The target was homoserine kinase: MIIKVPASTANLGPGFDSIGMAVSLYLEVEVLSISDRFQVDHVMPKIPHDKNNLIVKTALTVYPGLEPLHLRVNSDIPLAHGLGSSSSAIVAGIELADHFGKLGLSDEEKVQIGAQIEGHPDNIAPTILGGLVVGTEVDNHFDAVKAPLPPYSLVAYVPDYNLPTKKARGVLPKELLLKEATHGSAIANTLVASLFAQNYEMAGELMEKDVFHEPYREKLVPELLKVREVAHQKHALTTYLSGAGSTIMTWIEDKHVKGFLSGLNKHDLKANTLVLHPDEHGVQIIE

The starting design was a 93-residue minibinder: DDDGPWELMTQHEVFGLNPEQFQRMLRKLKRLLIENPTDANKSDLKFVREFMKRATRLGNSADPEDQRFFKTFILVSWIFLKKAVADKAAREQ

Co-folded model of the target and the binder:
Amino acid sequence: MIIKVPASTANLGPGFDSIGMAVSLYLEVEVLSISDRFQVDHVMPKIPHDKNNLIVKTALTVYPGLEPLHLRVNSDIPLAHGLGSSSSAIVAGIELADHFGKLGLSDEEKVQIGAQIEGHPDNIAPTILGGLVVGTEVDNHFDAVKAPLPPYSLVAYVPDYNLPTKKARGVLPKELLLKEATHGSAIANTLVASLFAQNYEMAGELMEKDVFHEPYREKLVPELLKVREVAHQKHALTTYLSGAGSTIMTWIEDKHVKGFLSGLNKHDLKANTLVLHPDEHGVQIIE
Amino acid sequence: DDDGPWELMTQHEVFGLNPEQFQRMLRKLKRLLIENPTDANKSDLKFVREFMKRATRLGNSADPEDQRFFKTFILVSWIFLKKAVADKAAREQ
């Protein structure tokens, strides 16, 4: 049994804590055997190998009766880079619990559990449902709506440094002026409408107009504006900070990908790049 | 009342349960599992008892993480309760 879980890119500019999309980069959890203790085989530094592993902690939260398992974990998802690594681990844990507990959870129930654990839906919802998802929390209940799948390649520019979510949230202001908040709300509403209407030229422009988090996080990810400038020169649709960062995501047509990668290299933007695509499936179990 | 209509609540409504109400729901679920002692239900009964031990502390905690665990336990227990009620209805048909 293998649980295959996609990474996710979140916020999409103004969609702060609301919009996310599953991408073609994966965490895989293989169940090797029933065991006498929880054992998690992986090569990731500083990540627990026992019941303190986030996958196991999540599974035991959902199904405390889970017998000890020997797991193998392979992940291509960079930690603390705004690609939903913790959300992918949480979703893997939910699937593990659902399978061995025979809980029969619906996708909506899995989204609810995951969003309750994480505190917001933007990475969790697309990781479970696949595709591009718009979500919110009302009265301690999470709801999510799936949007049309955008027909673009994704280029992830992954800086060499980690950016913990706590640090990235720490630079945000505690309040906004009402005028600023209502302007940001109008931008976000129009972005969502544009994505559903498949008006990607409008959507791409609005994704670069965030007023909620990107202006305050630029100092933590100085590459953002430079990558965006190269992207514009190379006919990309849009460039934004993926989640809390440090990954910078660009939506671009396939035919322009090579020119964009060359442009990044020419401008000394030489950190790791990944060419990804929207993942329409979300989490899958492979027997 | 332990026989309250917990299984008829919406997901949104069930998240509003306090620790005392959740303990009553758990007692109903426990009873239904004992009444139909399949191997699966005997296994499930172990974690229902574990939930009963922890629910009051988690639900009365000021820690937001404990509150999230409390709500997760409610959701999972409510799903099991719906299944147990449906199974009982099917057996009595």
């Amino acid at each position: 049994m293998i649980i295959k879980v996609p990474a996710s890119t979140a916020n999409l500019g103004p969609g702060f804590d609301s919009i996310g999309m599953a991408v073609s980069l994966y965490l895989e959890v293989e169940v090797l055997s029933i065991s006498d203790r929880f054992q998690v085989d992986h090569v990731m530094p500083k990540i627990p190998h026992d019941k303190n592993n986030l996958i196991v902690k999540t599974a035991l939260t959902v199904y405390p009766g889970l017998e000890p398992l020997h797991l193998r974990v392979n992940s291509d998802i960079p930690l603390a880079h705004g690609l939903g690594s913790s959300s992918s681990a949480i979703v893997a844990g939910i699937e593990l619990a659902d399978h061995f507990g025979k809980l029969g959870l619906s996708d909506e129930e899995k989204v609810q559990i995951g969003a309750q654990i994480e505190g917001h839906p933007d990475n969790i919802a697309p990781t479970i449902l696949g595709g591009l998802v718009v979500g919110t929390e009302v009265d301690n209940h999470f709801d999510a709506v799936k949007a049309p799948l955008p027909p673009y390649s994704l280029v992830a520019y992954v800086p060499d440094y980690n950016l913990p979510t706590k640090k990235a949230r720490g630079v945000l202001p505690k309040e906004l002026l009402l005028k600023e908040a209502t302007h940001g709300s109008a931008i976000a509403n129009t972005l969502v409408a544009s994505l559903f209407a498949q008006n990607y030229e409008m959507a791409g422009e609005l994704m670069e107009k965030d007023v909620f988090h990107e202006p305050y996080r630029e100092k933590l990810v100085p590459e953002l504006l430079k990558v965006r400038e190269v992207a514009h020169q190379k006919h990309a649709l849009t460039t934004y900070l993926s989640g809390a960062g440090s990954t910078i995501m660009t939506w671009i047509e396939d035919k322009h990908v090579k020119g964009f990668l060359s442009g990044l290299n020419k401008h000394d933007l030489k950190a790791n790049t990944l060419v990804l695509h929207p993942d329409e499936h979300g989490v899958q179990i492979i027997e | 009342d332990d026989d309250g209509p917990w299984e008829l609540m919406t997901q949104h409504e069930v998240f509003g349960l306090n620790p005392e109400q959740f303990q009553r729901m758990l007692r109903k679920l426990k009873r239904l599992l004992i009444e139909n002692p399949t191997d699966a239900n005997k296994s499930d009964l172990k974690f229902v008892r574990e939930f009963m031990k922890r629910a009051t502390r988690l639900g009365n905690s000021a820690d937001p993480e404990d509150q999230r665990f409390f709500k997760t336990f409610i959701l999972v227990s409510w799903i099991f309760l719906k299944k147990a009620v449906a199974d009982k209805a099917a057996r009595e048909q």

The site on the target combined a largely nonpolar patch (T61, V62, Y63, P64, L103, L105, I113 and I117) with charged residues such as K57, E67 and E109 and a polar region formed by Q112, Q116 and D139 to H141. The binder faced it with helices 1, 3 and 4. All structures and outcomes here were predicted by a model rather than measured, so real binding may differ. Each step was made on the best design so far, called the template, and compared with it.

Step 1, F73Y/W78F in helix 4, left predicted binding about where it was. Binder F73 had only grazed target T61, and the tyrosine settled against it. W78 had made marginal contact with target E109, and the smaller phenylalanine found no steady partner. In helix 1, H12 and F15 lost target H141, and F15 traded target Q112 for N140. The gains and losses may have cancelled, and neither edit was kept.

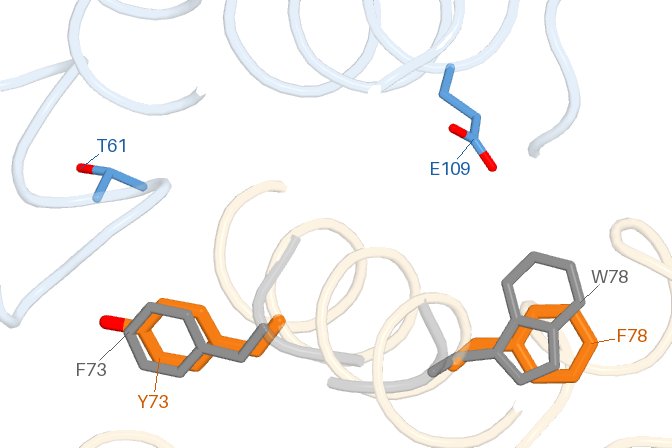
F73Y/W78F beside target T61 and E109, with old side chains in gray, new ones in orange and target residues in blue. Dashes in these pictures mark polar contacts in a single prediction; the text counts only contacts that most of the models share.

Step 2 was F80N, also in helix 4, and its predicted effect was neutral. The phenylalanine had rested on target L103, which the small, polar asparagine hardly reached. This suggested that the aromatic ring was contributing little there. The starting design remained the template.

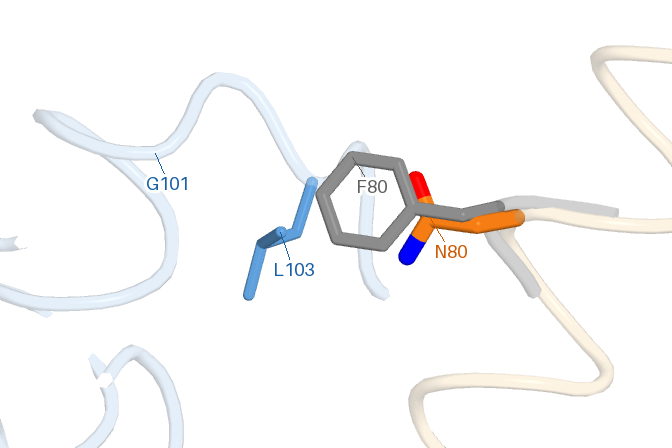
F80N with target G101 and L103.

Step 3, D44R in helix 3, was expected to enhance affinity greatly. The aspartate had just brushed target Y63, whereas the arginine lay against target L103 and hydrogen bonded to its backbone. Arginine has a long, partly nonpolar stem and a tip that donates hydrogen bonds, which probably suited this loop better than a short acid did.

The pose also shifted. Binder Q11 and H12 gained hydrogen bonds to the backbone of target N140 and D139, respectively, while H12 left target H141 and F15 left target Q112 and Q116. Some of the benefit may therefore have come from reseating the whole binder. D44R went into the template.

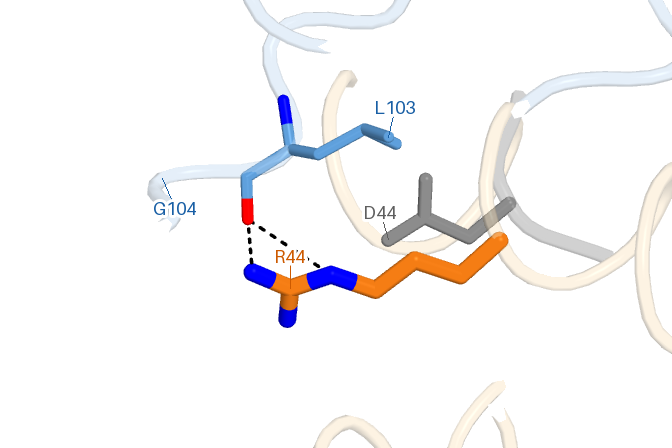
D44R near target L103 and G104, with the old binder laid onto the new pose.

Step 4 made R68T in helix 4 and scored level with the template. The arginine had been only loosely in touch with target Q116 and I117, and the threonine kept a faint contact with Q116. Binder E65 gained a salt bridge to target K57, while binder K46 came off target G65. Position 68 seemed peripheral in this pose, and the arginine stayed.

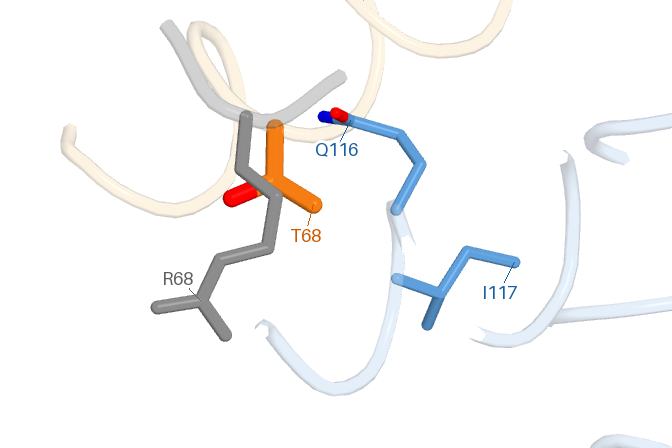
R68T alongside target Q116 and I117.

Step 5, F47L in helix 3, gave weaker predicted binding. The phenylalanine had sat on target P64, but the leucine leaned toward target Y63 and L103. Binder S43 lost its hydrogen bond and packing with Y63, and binder D39 lost its salt bridge to target K102. New contacts from binder F51 to target P64 and from binder F80 to target L105 apparently did not compensate. The leucine may have disturbed its neighbours' polar interactions, and it was not kept.

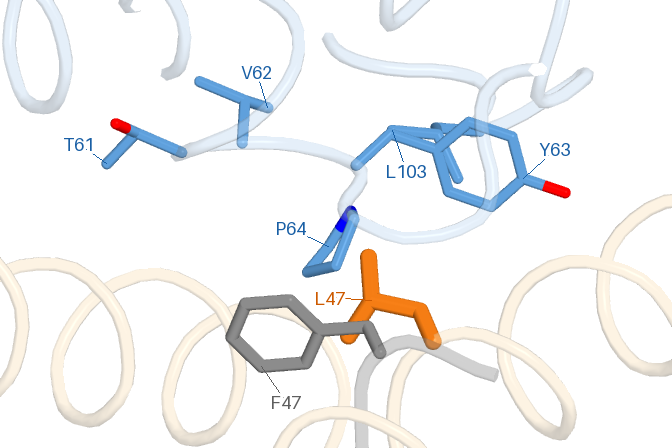
F47L among target T61, V62, Y63, P64 and L103.

With F80W in step 6, the design was far less likely to bind, by the model. Tryptophan still lay against target L103, but binder S43 lost its hold on target Y63, and the backbone hydrogen bond between binder H12 and target D139 disappeared. Since the smaller asparagine had been tolerated earlier, excess bulk was a plausible cause: the larger ring may have nudged the binder out of place. The template kept F80.

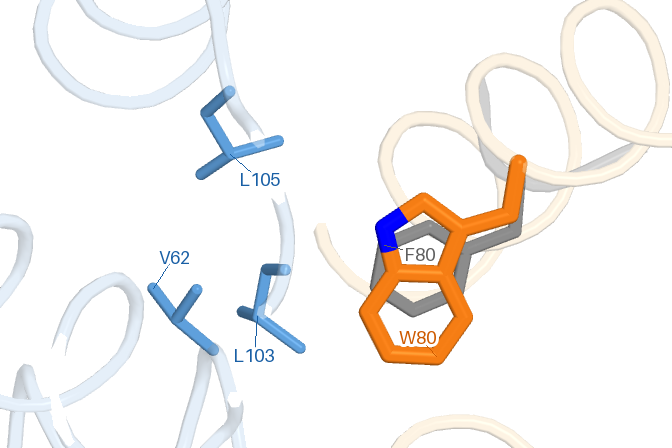
F80W with target V62, L103 and L105.

Step 7 combined edits in helices 1 and 4, Q11V/F80L, and the predicted effect was positive. Binder Q11 had hydrogen bonded to target Q112, H141 and the backbone of N140. Valine gave up those bonds and simply rested against N140, while leucine at 80 preserved the contact with target L103.

Elsewhere, binder F15 regained target Q116, the backbone of binder S43 bonded to target Y63, and R44 added a hydrogen bond to the backbone of target K102. Binder H12 lost its backbone bond to target D139, binder D39 its salt bridge, and S43 its packing against Y63. Exposed hydrogen bonds compete with water, which might explain why those of Q11 were dispensable, but neither edit could be credited alone. Both were carried forward.

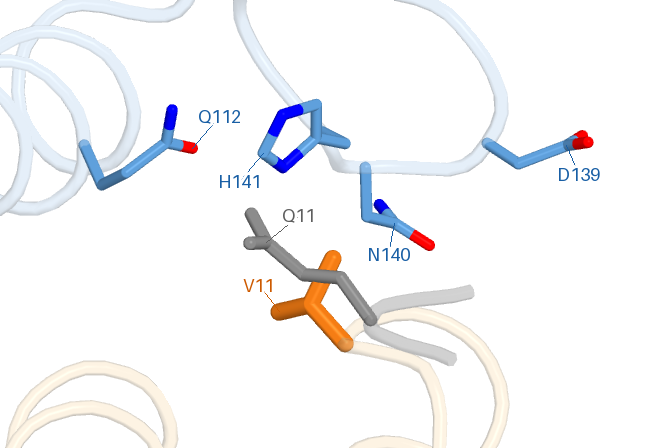
Q11V facing target Q112, D139, N140 and H141.

Step 8, F47G, scored above the template. In this background the phenylalanine had lain across target Y63 and P64, and glycine made only glancing contact with them and with G65. No other contacts were gained, so the contacts did not explain the result. Removing the side chain may have let helix 3 sit more comfortably against the loop, although the outcome with leucine ruled out a simple trend with size. G47 became part of the template.

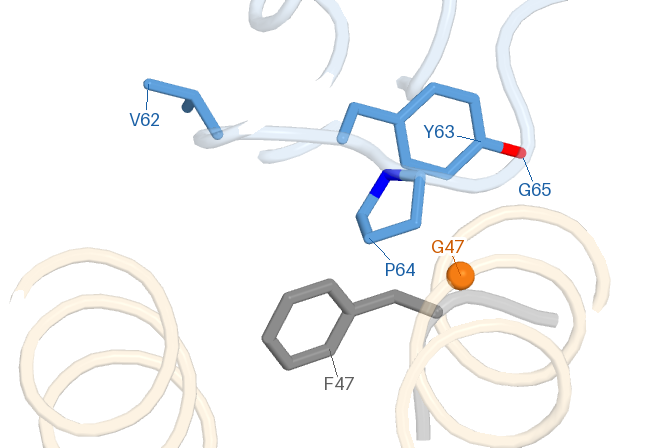
F47G next to target V62, Y63, P64 and G65.

Step 9 introduced F15L in helix 1, with no real change in expected affinity. The ring had spanned target Q116 and N140, while leucine reached only N140, and binder V11 lost touch with target H141. Those contacts appeared to matter little, and the template was unchanged.

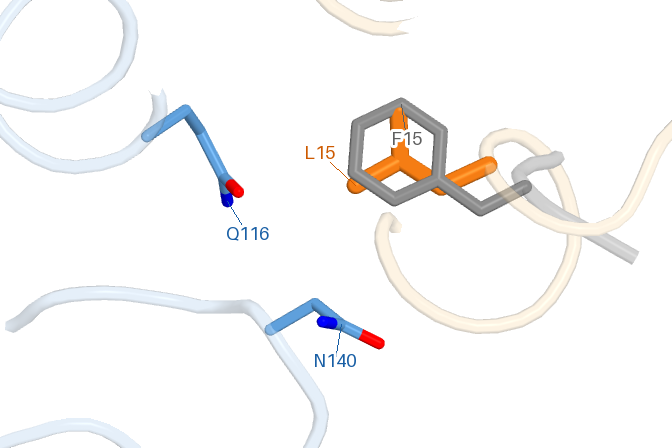
F15L with target Q116 and N140.

After R44M in step 10, the design was about as likely to bind as before, by the model. Methionine kept the packing against target L103 but could not reproduce the hydrogen bonds to the backbone of K102 and L103. Binder R68 also slipped off target I117. This suggested that reaching L103, or being rid of the aspartate, mattered more at position 44 than a positive charge or hydrogen bonds. R44 was retained.

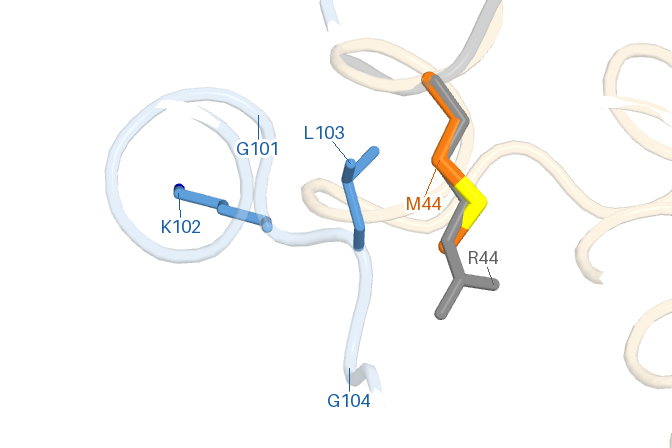
R44M beside target G101, K102, L103 and G104.

Step 11, S43W/K46L in helix 3, was expected to reduce affinity sharply. Binder S43 had hydrogen bonded to target Y63 and the backbone of G101 while nestling against K102. Tryptophan lay over target P64 and G65 instead. Binder K46 had bonded to the backbone of G65 and formed a salt bridge with target E67, and leucine made no lasting contact at all. Loss of this polar network was the likely cause, though the share due to each edit was unknown. Both were dropped.

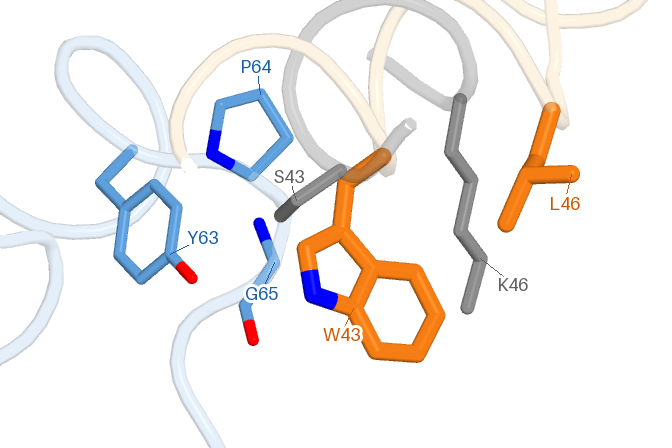
S43W/K46L near target Y63, P64 and G65, with the old binder superimposed on the new pose.

Step 12, R44M/F69W, scored below the template. Methionine again kept target L103 and lost the backbone hydrogen bonds. In helix 4, F69 had rested on target T61, and tryptophan spread across target K57, T58, T61 and I117. Because R44M alone had been neutral on the same template, the decline pointed to F69W, at least in this pairing. The larger ring touched more of the target but may have crowded it. The template stood.

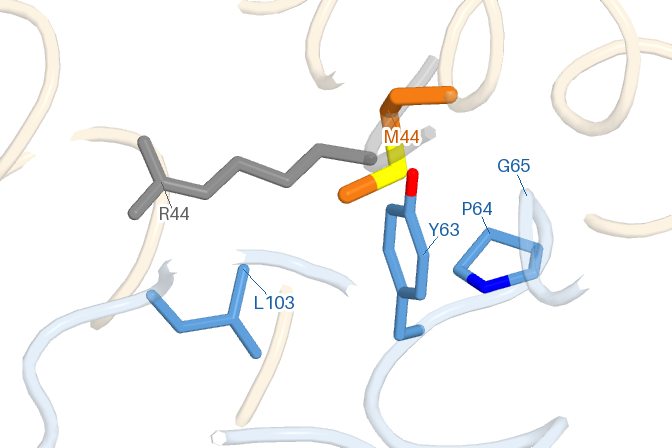
R44M with target Y63, P64, G65 and L103, the old binder overlaid on the new pose.

In step 13, F15N, predicted binding held steady. Asparagine replaced the ring's packing against target Q116 with a hydrogen bond and stayed in contact with N140. Binder V11 picked up target Q112 and binder E50 picked up target G65, while R68 lost target I117. Together with F15L, this suggested that position 15 accepted polar and nonpolar side chains alike. F15 stayed.

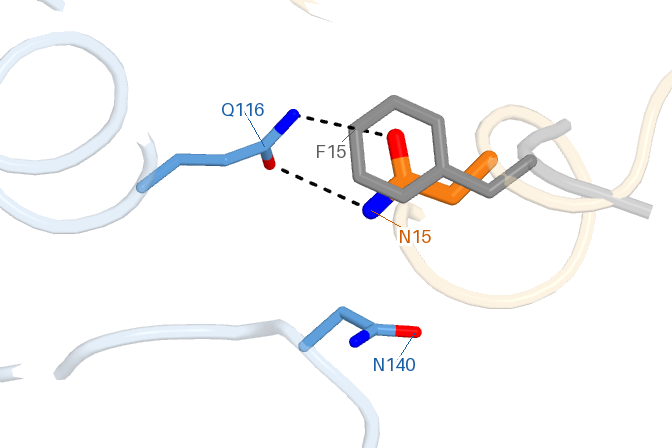
F15N against target Q116 and N140.

Step 14 was E65D in helix 4, which made no appreciable difference to expected affinity. The glutamate had formed a salt bridge with target K57, and aspartate, shorter by one carbon, scarcely reached it. Binder F69 gained a contact with target P64. Either that offset the loss or the salt bridge was worth little, as is common on protein surfaces. The edit was not adopted.

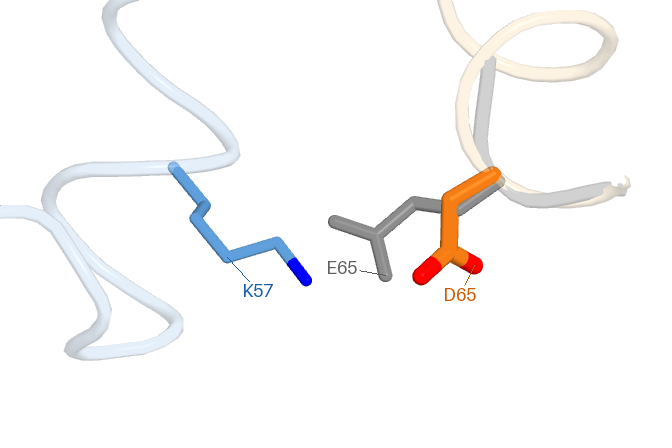
E65D opposite target K57.

Step 15, E50V/R54K in helix 3, scored on a par with the template. Valine touched target P64 as the glutamate had, so that contact did not seem to need a charge. Binder R54 had only skimmed P64, and lysine had no consistent partner. Neither edit was kept.

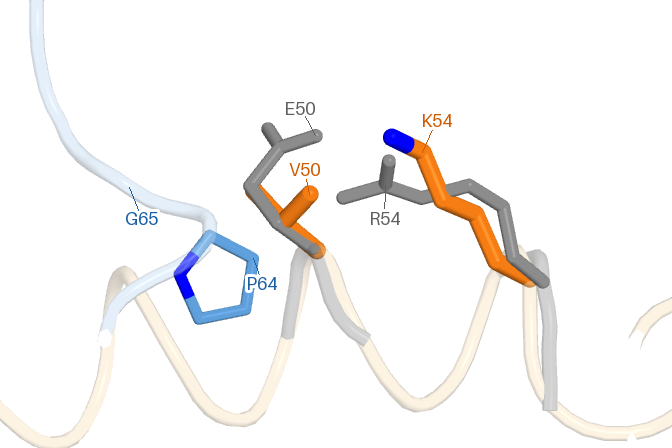
E50V/R54K with target P64 and G65.

The best design overall was the template from step 8, carrying Q11V/D44R/F47G/F80L. Its predicted binding was far stronger than that of the start, and its interface was modelled with confidence.

Its sequence was: DDDGPWELMTVHEVFGLNPEQFQRMLRKLKRLLIENPTDANKSRLKGVREFMKRATRLGNSADPEDQRFFKTFILVSWILLKKAVADKAAREQ

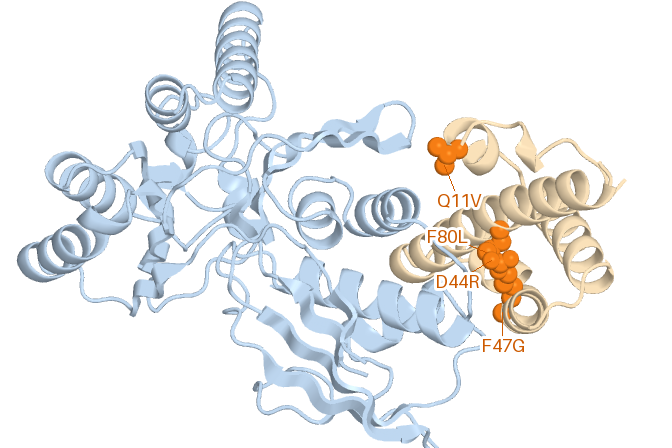
The whole final complex, with the target in pale blue, the binder in pale orange and the side chains that differ from the start as orange spheres.

Against this target, the predictions favored a helix 3 fitted closely to the loops around target Y63 and L103. Binder position 44 did best with a long side chain that reached L103, either arginine or methionine. S43 and K46, tested only as a pair, supplied hydrogen bonds to those loops and a salt bridge to target E67, and glycine was the best residue tried at 47. Helix 4 provided a mostly nonpolar face, with F69, T72, F73, L75, V76, I79 and L80 covering target T61, V62, P64, L103, I113 and I117, although several of these binder positions were never varied. Leucine at 80 was favored together with valine at 11, while binder positions 15, 50, 54, 65, 68, 73 and 78 tolerated the replacements tried. The predictions argued against aspartate at 44, leucine at 47, tryptophan at 80 and probably at 69, and trading the polar pair at 43 and 46 for large hydrophobic side chains.